# Editing a minibinder against a bacterial Hpt domain

The target is a bacterial Hpt domain-containing protein. Its site is a mostly helical surface that mixes nonpolar side chains with charged and polar ones.

Target sequence: MFDLNKVMEMVEGDKELLKELLNLFFSDYPEKLAKIHHALEKNDAKTVYETAHSLKGACGNLGLSRAYNLSLEIEKMCKEGKLERVEEAYKKLVKELDEFKQFVSDINL

Starting binder, 83 residues: SSPPEQALKIARNLLKKLIANPNLPASYIPIAYWLIKFLLEAGYDLEIVMQQANILEQIARQRKNEEGIKAIKKLKKEIEEAQ

The predicted pose of the binder on its target:
């Protein structure tokens, strides 16, 4: 389940800053997911790796442990030359981030 | 603006807001670091990205935040390599 306590502690209770960081993430992650998908279609392991690395950093800062680990799995698969294994983790990552967006919408910060 | 342009505007404005405070709380240093890294990865103006990294390093040094200083030095090398 999602927990914003880590990022709220980092911003020392500044709800407006938290909203801005979330807006940044929600403005960015769909394009990064699309970039991974297109790179998978072209067997472009470098782009998959670099884009997953970027998502991993963002997820870590927001305390999204499961999305962080899924992004890390994708990175490792790319480094190991196992690009065919990425699709399953990618689908889980899409679902996780879309659920996070819905979660934030539901709590109406 | 398109989603990529909107994300760049948000990141740029947030970063400027954070590092304009020389008394930036230590807990915000990782956030500012992330925003600089985001701008670098998005291909934003490398001269400006380096200026922001230099300001954040100065803040980290004032806090004696050794982990932050080490991370920012590594980030600056990445910025130099992108030039």
């Amino acid at each position: 389940m999602f927990d914003l306590n880590k990022v709220m502690e980092m911003v020392e209770g500044d709800k407006e800053l938290l909203k801005e960081l979330l807006n940044l993430f929600f403005s960015d992650y769909p394009e990064k997911l699309a970039k991974i998908h297109h790179a998978l279609e072209k067997n472009d392991a470098k782009t998959v790796y670099e884009t997953a690395h970027s998502l991993k950093g963002a997820c870590g800062n927001l305390g999204l442990s499961r999305a962080y680990n899924l992004s890390l799995e994708i990175e490792k698969m790319c480094k190991e030359g196992k690009l065919e294994r990425v699709e399953e983790a990618y689908k889980k990552l899409v679902k996780e981030l879309d659920e996070f967006k819905q979660f934030v919408s539901d709590i109406n910060l | 603006s398109s989603p990529p342009e909107q994300a760049l505007k948000i990141a740029r404005n947030l970063l400027k807001k954070l590092i304009a405070n020389p008394n930036l709380p230590a807990s915000y240093i990782p956030i500012a670091y992330w925003l600089i890294k985001f701008l670098l990865e998005a291909g934003y103006d490398l001269e400006i990205v380096m200026q922001q990294a230099n300001i954040l390093e100065q803040i980290a040094r004032q806090r004696k935040n050794e982990e932050g200083i080490k991370a920012i030095k590594k980030l600056k090398k990445e910025i130099e390599e992108a030039q």

The site includes the target's nonpolar Met10, Val11, Leu17, Leu21, Leu24 and Phe25, along with Asp28, Lys32 and Ser54, and a loop carrying Glu12 and Asp14. All structures and outcomes here are computed predictions, and none comes from an assay. Each variant is made from the best design so far, the incumbent, and compared with it.

## 1. I19E and F38L

Binder Ile19 has no steady target contact, while Phe38 rests against target Leu24 and Asp28. How would you describe the impact of I19E with F38L on binding?

Positive, by prediction, and both edits are carried forward. Leu38 keeps only target Leu24. Elsewhere, binder Lys17 gains a salt bridge to target Asp14, and binder Pro4 leaves target Glu31. A smaller side chain may fit better beside the acidic Asp28, but neither edit can be credited alone.

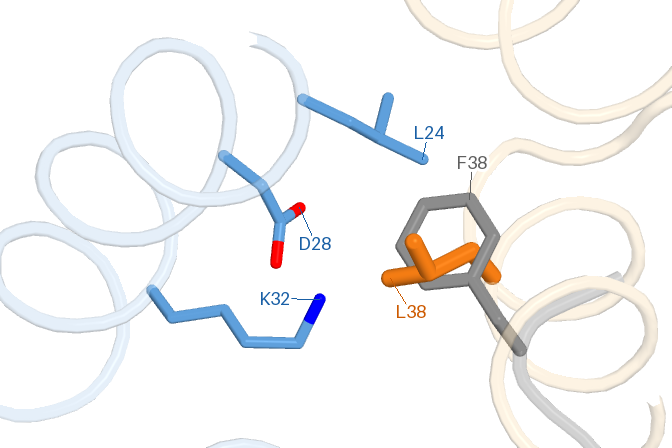
F38L near target Leu24, Asp28 and Lys32, with the old side chain gray, the new one orange and target residues blue. Only one of the repeated predictions is pictured each time, with dashes for its possible hydrogen bonds; some don't hold up in repeat predictions, and the text doesn't count them.

## 2. S27V and W34L

Binder Ser27 touches target Met10 and hydrogen-bonds to its backbone, and binder Trp34 lies against target Leu21, Phe25 and Ala58. Does the S27V and W34L variant lose affinity?

Yes, much predicted affinity is lost, and the incumbent stays. Val27 still touches Met10 but has no hydroxyl for the hydrogen bond. Leu34 reaches only target Asn61, probably leaving the nonpolar patch under the indole ring poorly covered. Either loss could explain the drop.

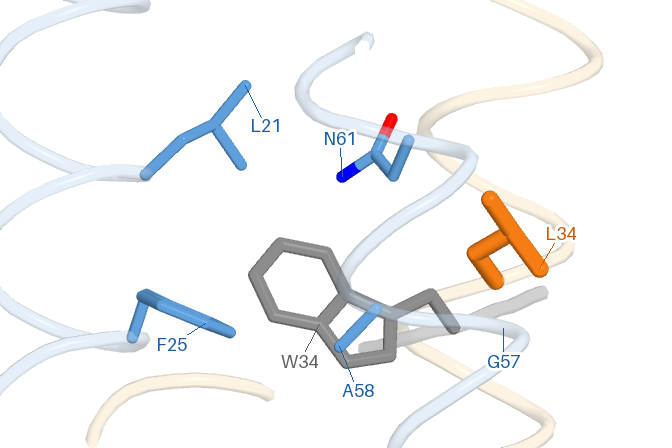
W34L with target Leu21, Phe25, Gly57, Ala58 and Asn61.

## 3. P3V

Binder Pro3, at the start of the first helix, only grazes target Leu24 and Ser27. If the budget covers only variants that improve binding, does P3V qualify?

It qualifies; predicted binding goes up, and the edit is kept. Val3 settles against target Leu24, Ser27 and Asp28, and binder Trp34 picks up target Asn61. The branched side chain probably gives this end of the helix a closer fit.

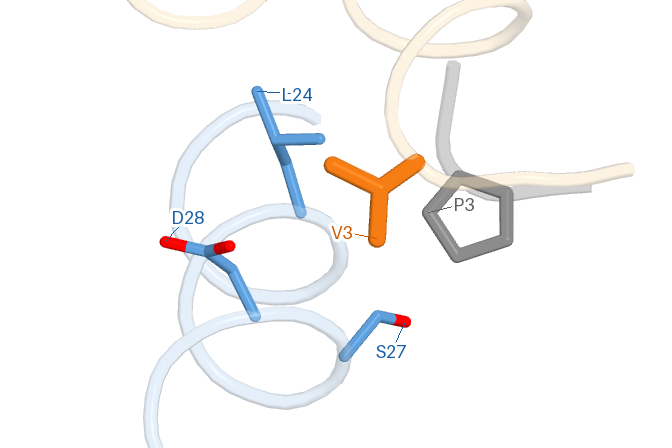
P3V with target Leu24, Ser27 and Asp28.

## 4. A20K and L24S

Neither binder Ala20, in the first helix, nor binder Leu24, in the following loop, steadily touches the target. True or false: the A20K and L24S variant binds less tightly than the incumbent?

False; modelled binding is roughly equal, and the edits are not kept. Neither new side chain engages the target, which may be why so little changes. Elsewhere, binder Ile10 and Leu14 gain packing, while binder Tyr28 loses its hydrogen bond to the target backbone.

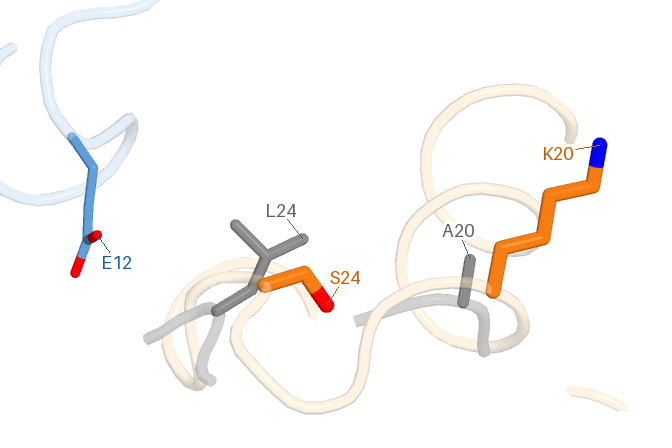
L24S and A20K with target Glu12.

## 5. N23K and I59V

Binder Asn23 sits in the loop and Ile59 in the third helix, both without lasting target contact. Do N23K and I59V leave binding better or worse?

Better, as computed, and this variant becomes the incumbent. Lys23 and Val59 also stay off the target, and binder Trp34 lets go of target Asn61, so the contacts do not explain the gain. Added positive charge might suit this acidic target at a distance, but the edits are not tested separately.

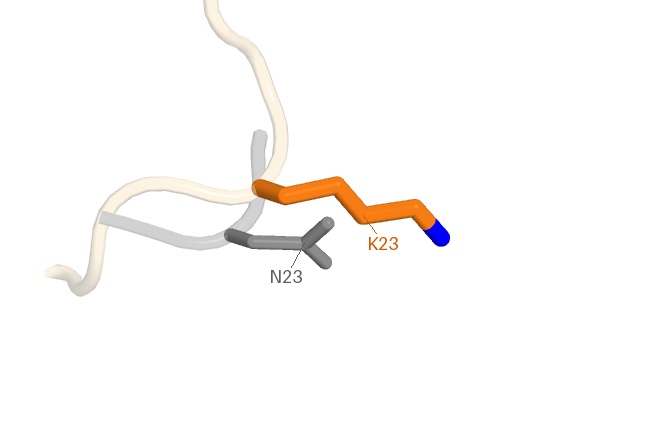
N23K, with no target residue close enough to be drawn.

## 6. Q6L and L14R

Binder Gln6 lies against target Leu24 and hydrogen-bonds to target Ser27, while binder Leu14 brushes target Leu17. Would the Q6L and L14R variant bind more weakly or more strongly?

Far more weakly, the prediction says, so it is dropped. Leu6 keeps the packing but cannot make the hydrogen bond. Arg14 forms a salt bridge with target Asp14 as binder Lys17 loses its own. The variant seems to give up a polar contact while merely exchanging one ion pair for another.

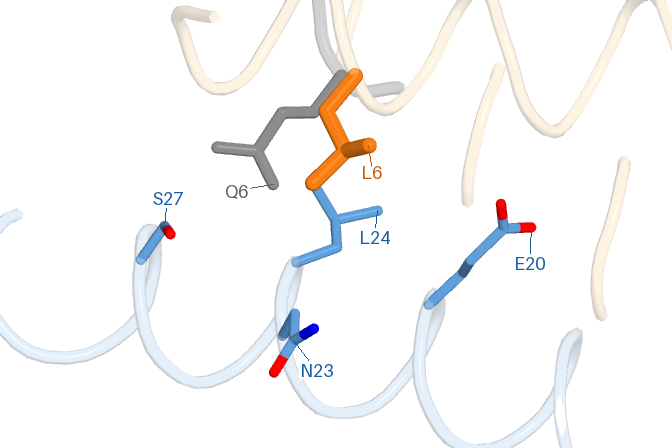
Q6L with target Glu20, Asn23, Leu24 and Ser27.

## 7. V3A and L35V

Binder Val3 meets target Ser27 and Asp28, and binder Leu35, in the second helix, meets target Leu21. What is the impact of V3A with L35V?

Strongly negative for predicted binding; the incumbent stands. Ala3 only skims target Leu24 and Ser27, and Val35 touches target Leu24 in place of Leu21. Shortening both side chains probably loosens the fit, though their shares of the loss are unknown.

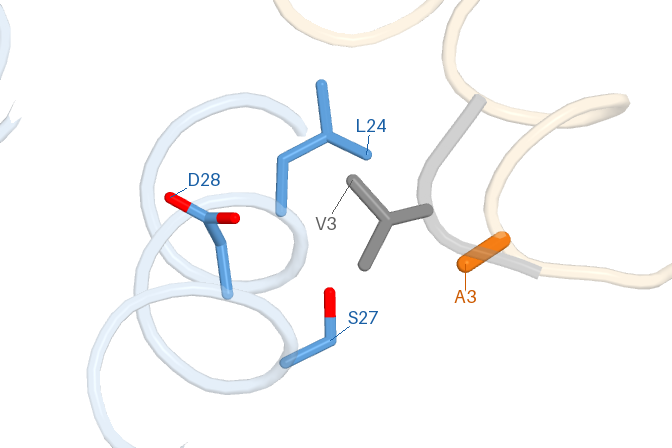
V3A with target Leu24, Ser27 and Asp28.

## 8. L24T and L38Y

Binder Leu24 now brushes target Glu12, and binder Leu38 rests on the target's own Leu24. Does the L24T and L38Y variant lose affinity?

Yes, computed affinity falls sharply, and neither edit is kept. Thr24 makes no steady contact, while Tyr38 reaches target Leu24 and Asp28. Binder Ile10 and Val3 lose their respective contacts with those residues, and binder Tyr28 loses its hydrogen bond. The large ring may crowd this part of the interface, although the loop edit could contribute.

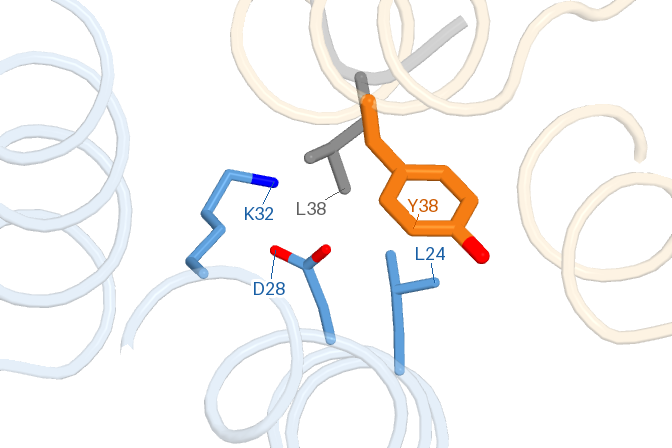
L38Y with target Leu24, Asp28 and Lys32.

## 9. Y28R and L38I

Binder Tyr28 hydrogen-bonds to the backbone of target Val11 and covers both Val11 and Leu17, while binder Leu38 touches target Leu24. Does Y28R with L38I qualify as an improvement?

It doesn't; predicted binding goes down, and the incumbent remains. Arg28 keeps the Val11 interactions and adds a salt bridge to target Glu12, but gives up Leu17. Ile38 still touches target Leu24. An ion pair may be poor compensation for aromatic packing, though isoleucine's different shape could also matter.

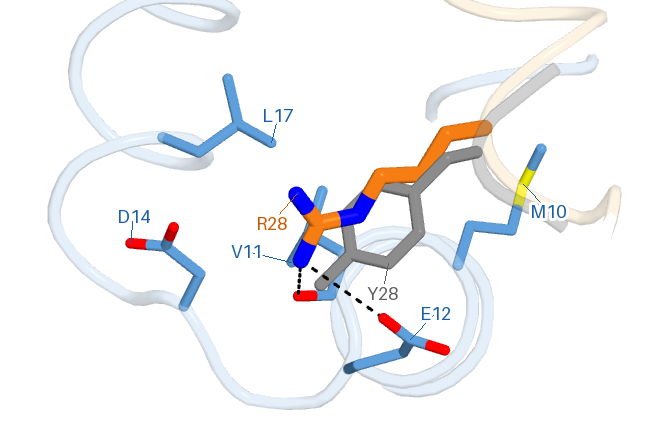
Y28R with target Met10, Val11, Glu12, Asp14 and Leu17.

## 10. A7G and L35A

Binder Ala7 sits against target Leu24, and binder Leu35 against target Leu21. True or false: the A7G and L35A variant binds less tightly than the incumbent?

True, it is predicted to bind far less tightly and is set aside. Gly7 hardly reaches target Leu24, and Ala35 has no steady contact. Both edits strip nonpolar surface from the interface, a likely cost, and glycine may also destabilize the first helix.

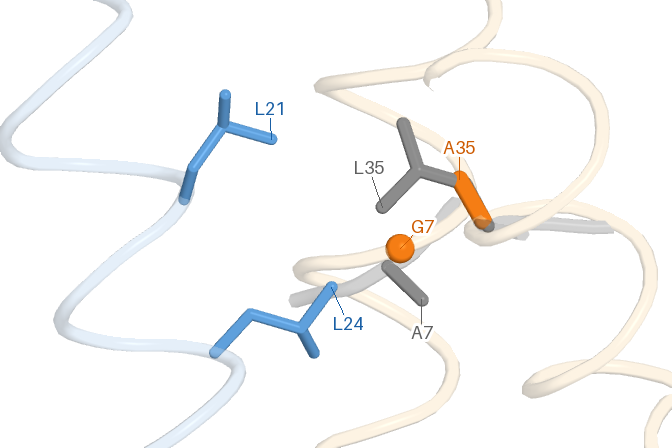
A7G and L35A with target Leu21 and Leu24.

## 11. E41V

Binder Glu41, in the second helix, forms a salt bridge with target Lys32 and a hydrogen bond with target Ser54. Does E41V leave binding better or worse?

Far worse in the model, so Glu41 stays. Val41 only grazes target Lys35 and Ser54. Valine has neither the charge nor the hydrogen-bond acceptors of glutamate, and with no other edit present, the lost polar contacts are the likely cause.

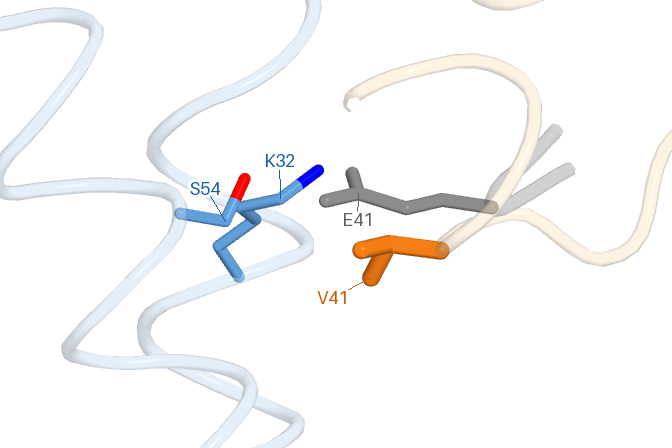
E41V with target Lys32 and Ser54.

## 12. V3A and P25K

Binder Val3 contacts target Ser27 and Asp28, and binder Pro25, in the loop, leans on target Glu12. Would V3A with P25K make binding weaker or stronger?

Much weaker, by prediction, and the incumbent holds. Ala3 scarcely touches target Ser27, and Lys25 finds no steady partner despite its charge. The binder shifts on the target, gaining some packing along its first helix but losing the contact of Ala7 with target Leu24 and the salt bridge of Lys17 with target Asp14. Either original residue may help hold the binder in place.

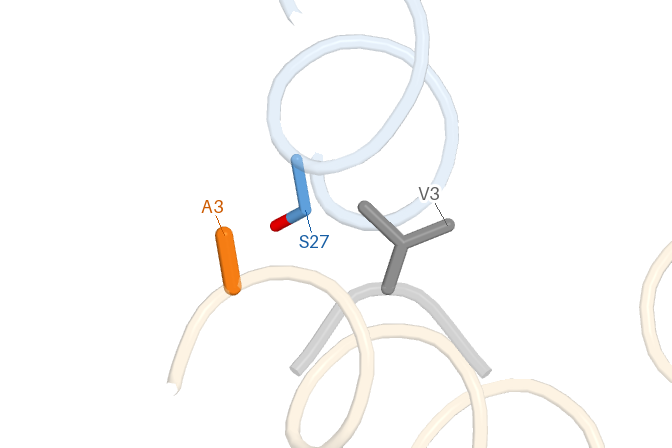
V3A with target Ser27, the old binder laid onto the new pose.

## 13. L38V

Binder Leu38 lies against target Leu24. How would you describe the impact of L38V alone?

Negligible, as far as predicted binding goes, so Leu38 is retained. Val38 loses target Leu24 and just brushes target Asp28. This suggests that the leucine's packing contributes little and that the position tolerates a smaller aliphatic side chain.

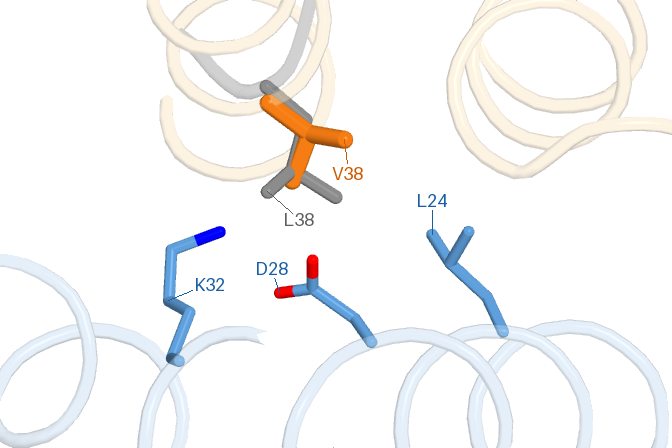
L38V with target Leu24, Asp28 and Lys32.

## 14. E19I and L38K

Binder Glu19 has no steady target partner, and binder Leu38 touches target Leu24. Does the E19I and L38K variant lose affinity?

Yes, a large loss is predicted, and the variant is discarded. Ile19 stays off the target. Lys38 lies along target Leu24 and forms a salt bridge with Asp28, but comes close to the like charge of target Lys32. Binder Pro30 also loses its backbone hydrogen bond to target Asn61. Repulsion may outweigh the new bridge, though an effect of restoring Ile19 cannot be excluded.

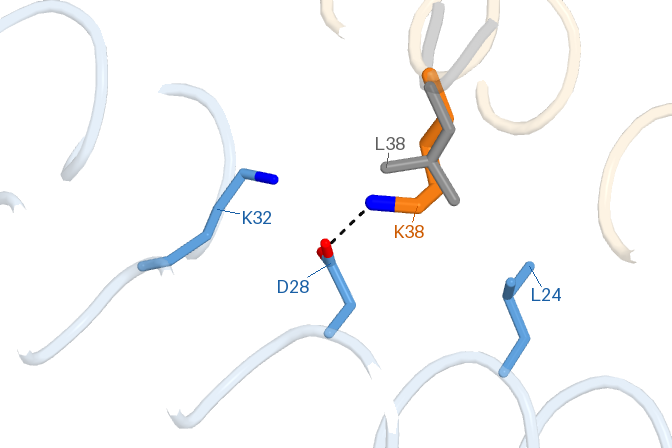
L38K with target Leu24, Asp28 and Lys32.

## 15. V3P and Y28K

Binder Val3 touches target Ser27 and Asp28, while binder Tyr28 covers target Val11 and Leu17 and hydrogen-bonds to the Val11 backbone. If only improvements count, does V3P with Y28K qualify?

It doesn't; modelled binding goes down, and the incumbent is unchanged. Pro3 keeps valine's partners here. Lys28 keeps tyrosine's packing partners and gains a salt bridge to target Glu12, but lacks the backbone hydrogen bond. Since valine outperforms proline in variant 3, the reversal may explain some or all of the loss.

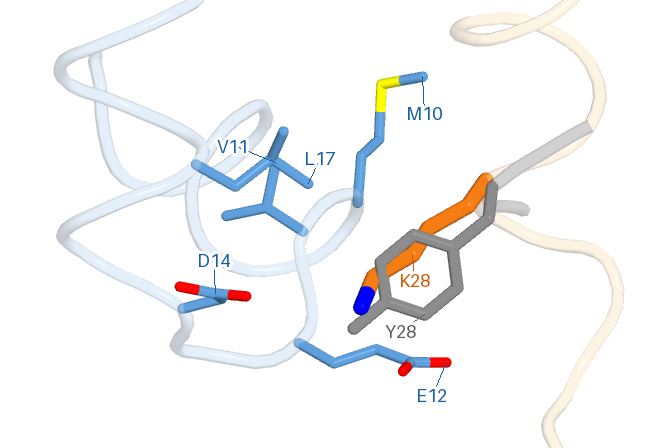
Y28K with target Met10, Val11, Glu12, Asp14 and Leu17.

## 16. E41I

Binder Glu41 pairs with target Lys32 and hydrogen-bonds to target Ser54. True or false: the E41I variant binds less tightly than the incumbent?

True, computed binding is far weaker, and the edit is not kept. Ile41 makes only glancing contact with Ser54, and binder Trp34 loses target Phe25. As with valine, a branched nonpolar side chain appears unable to replace the carboxylate.

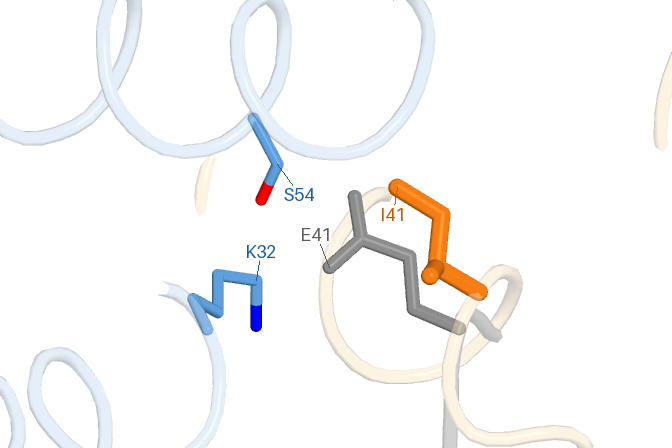
E41I with target Lys32 and Ser54.

## What does this target want from a binder?

The best design is variant 5, which carries P3V, I19E, N23K, F38L and I59V. It is predicted to bind far better than the start, and its interface is modelled with confidence.

Final sequence: SSVPEQALKIARNLLKKLEANPKLPASYIPIAYWLIKLLLEAGYDLEIVMQQANILEQVARQRKNEEGIKAIKKLKKEIEEAQ

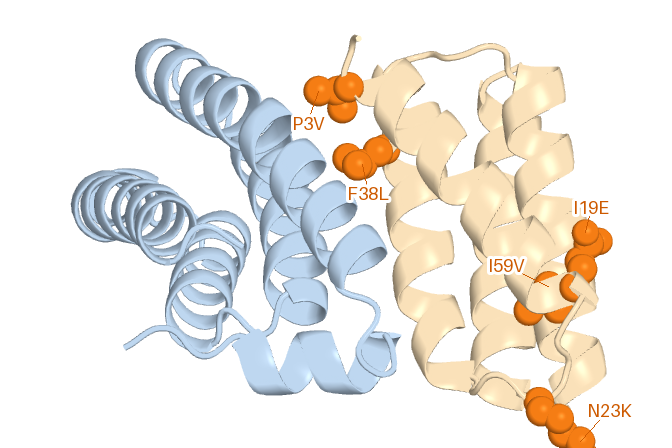
The whole final complex, with the target pale blue, the binder pale orange and side chains that differ from the start as orange spheres.

The predictions favor nonpolar cover for the target's hydrophobic face, with binder Ala7 and Ile10 on target Leu24, and binder Ile31, Trp34 and Leu35 around target Leu21. Variants that shrink positions 7, 34 or 35 fare much worse, though always with another edit present. Single edits give firmer support for valine over proline at binder position 3, and for glutamate over valine or isoleucine at 41, facing target Lys32 and Ser54.

Around that core, the favored designs keep hydrogen bonds from binder Gln6 to target Ser27, and from binder Ser27 and Tyr28 to the target backbone at Met10 and Val11. Binder position 38 appears to suit a modest aliphatic residue such as leucine or valine, while paired edits argue against an aromatic ring or a lysine there. The predictions also discourage trading existing contacts for a salt bridge, since every variant that forms one through a new basic residue at binder position 14, 28 or 38 falls behind.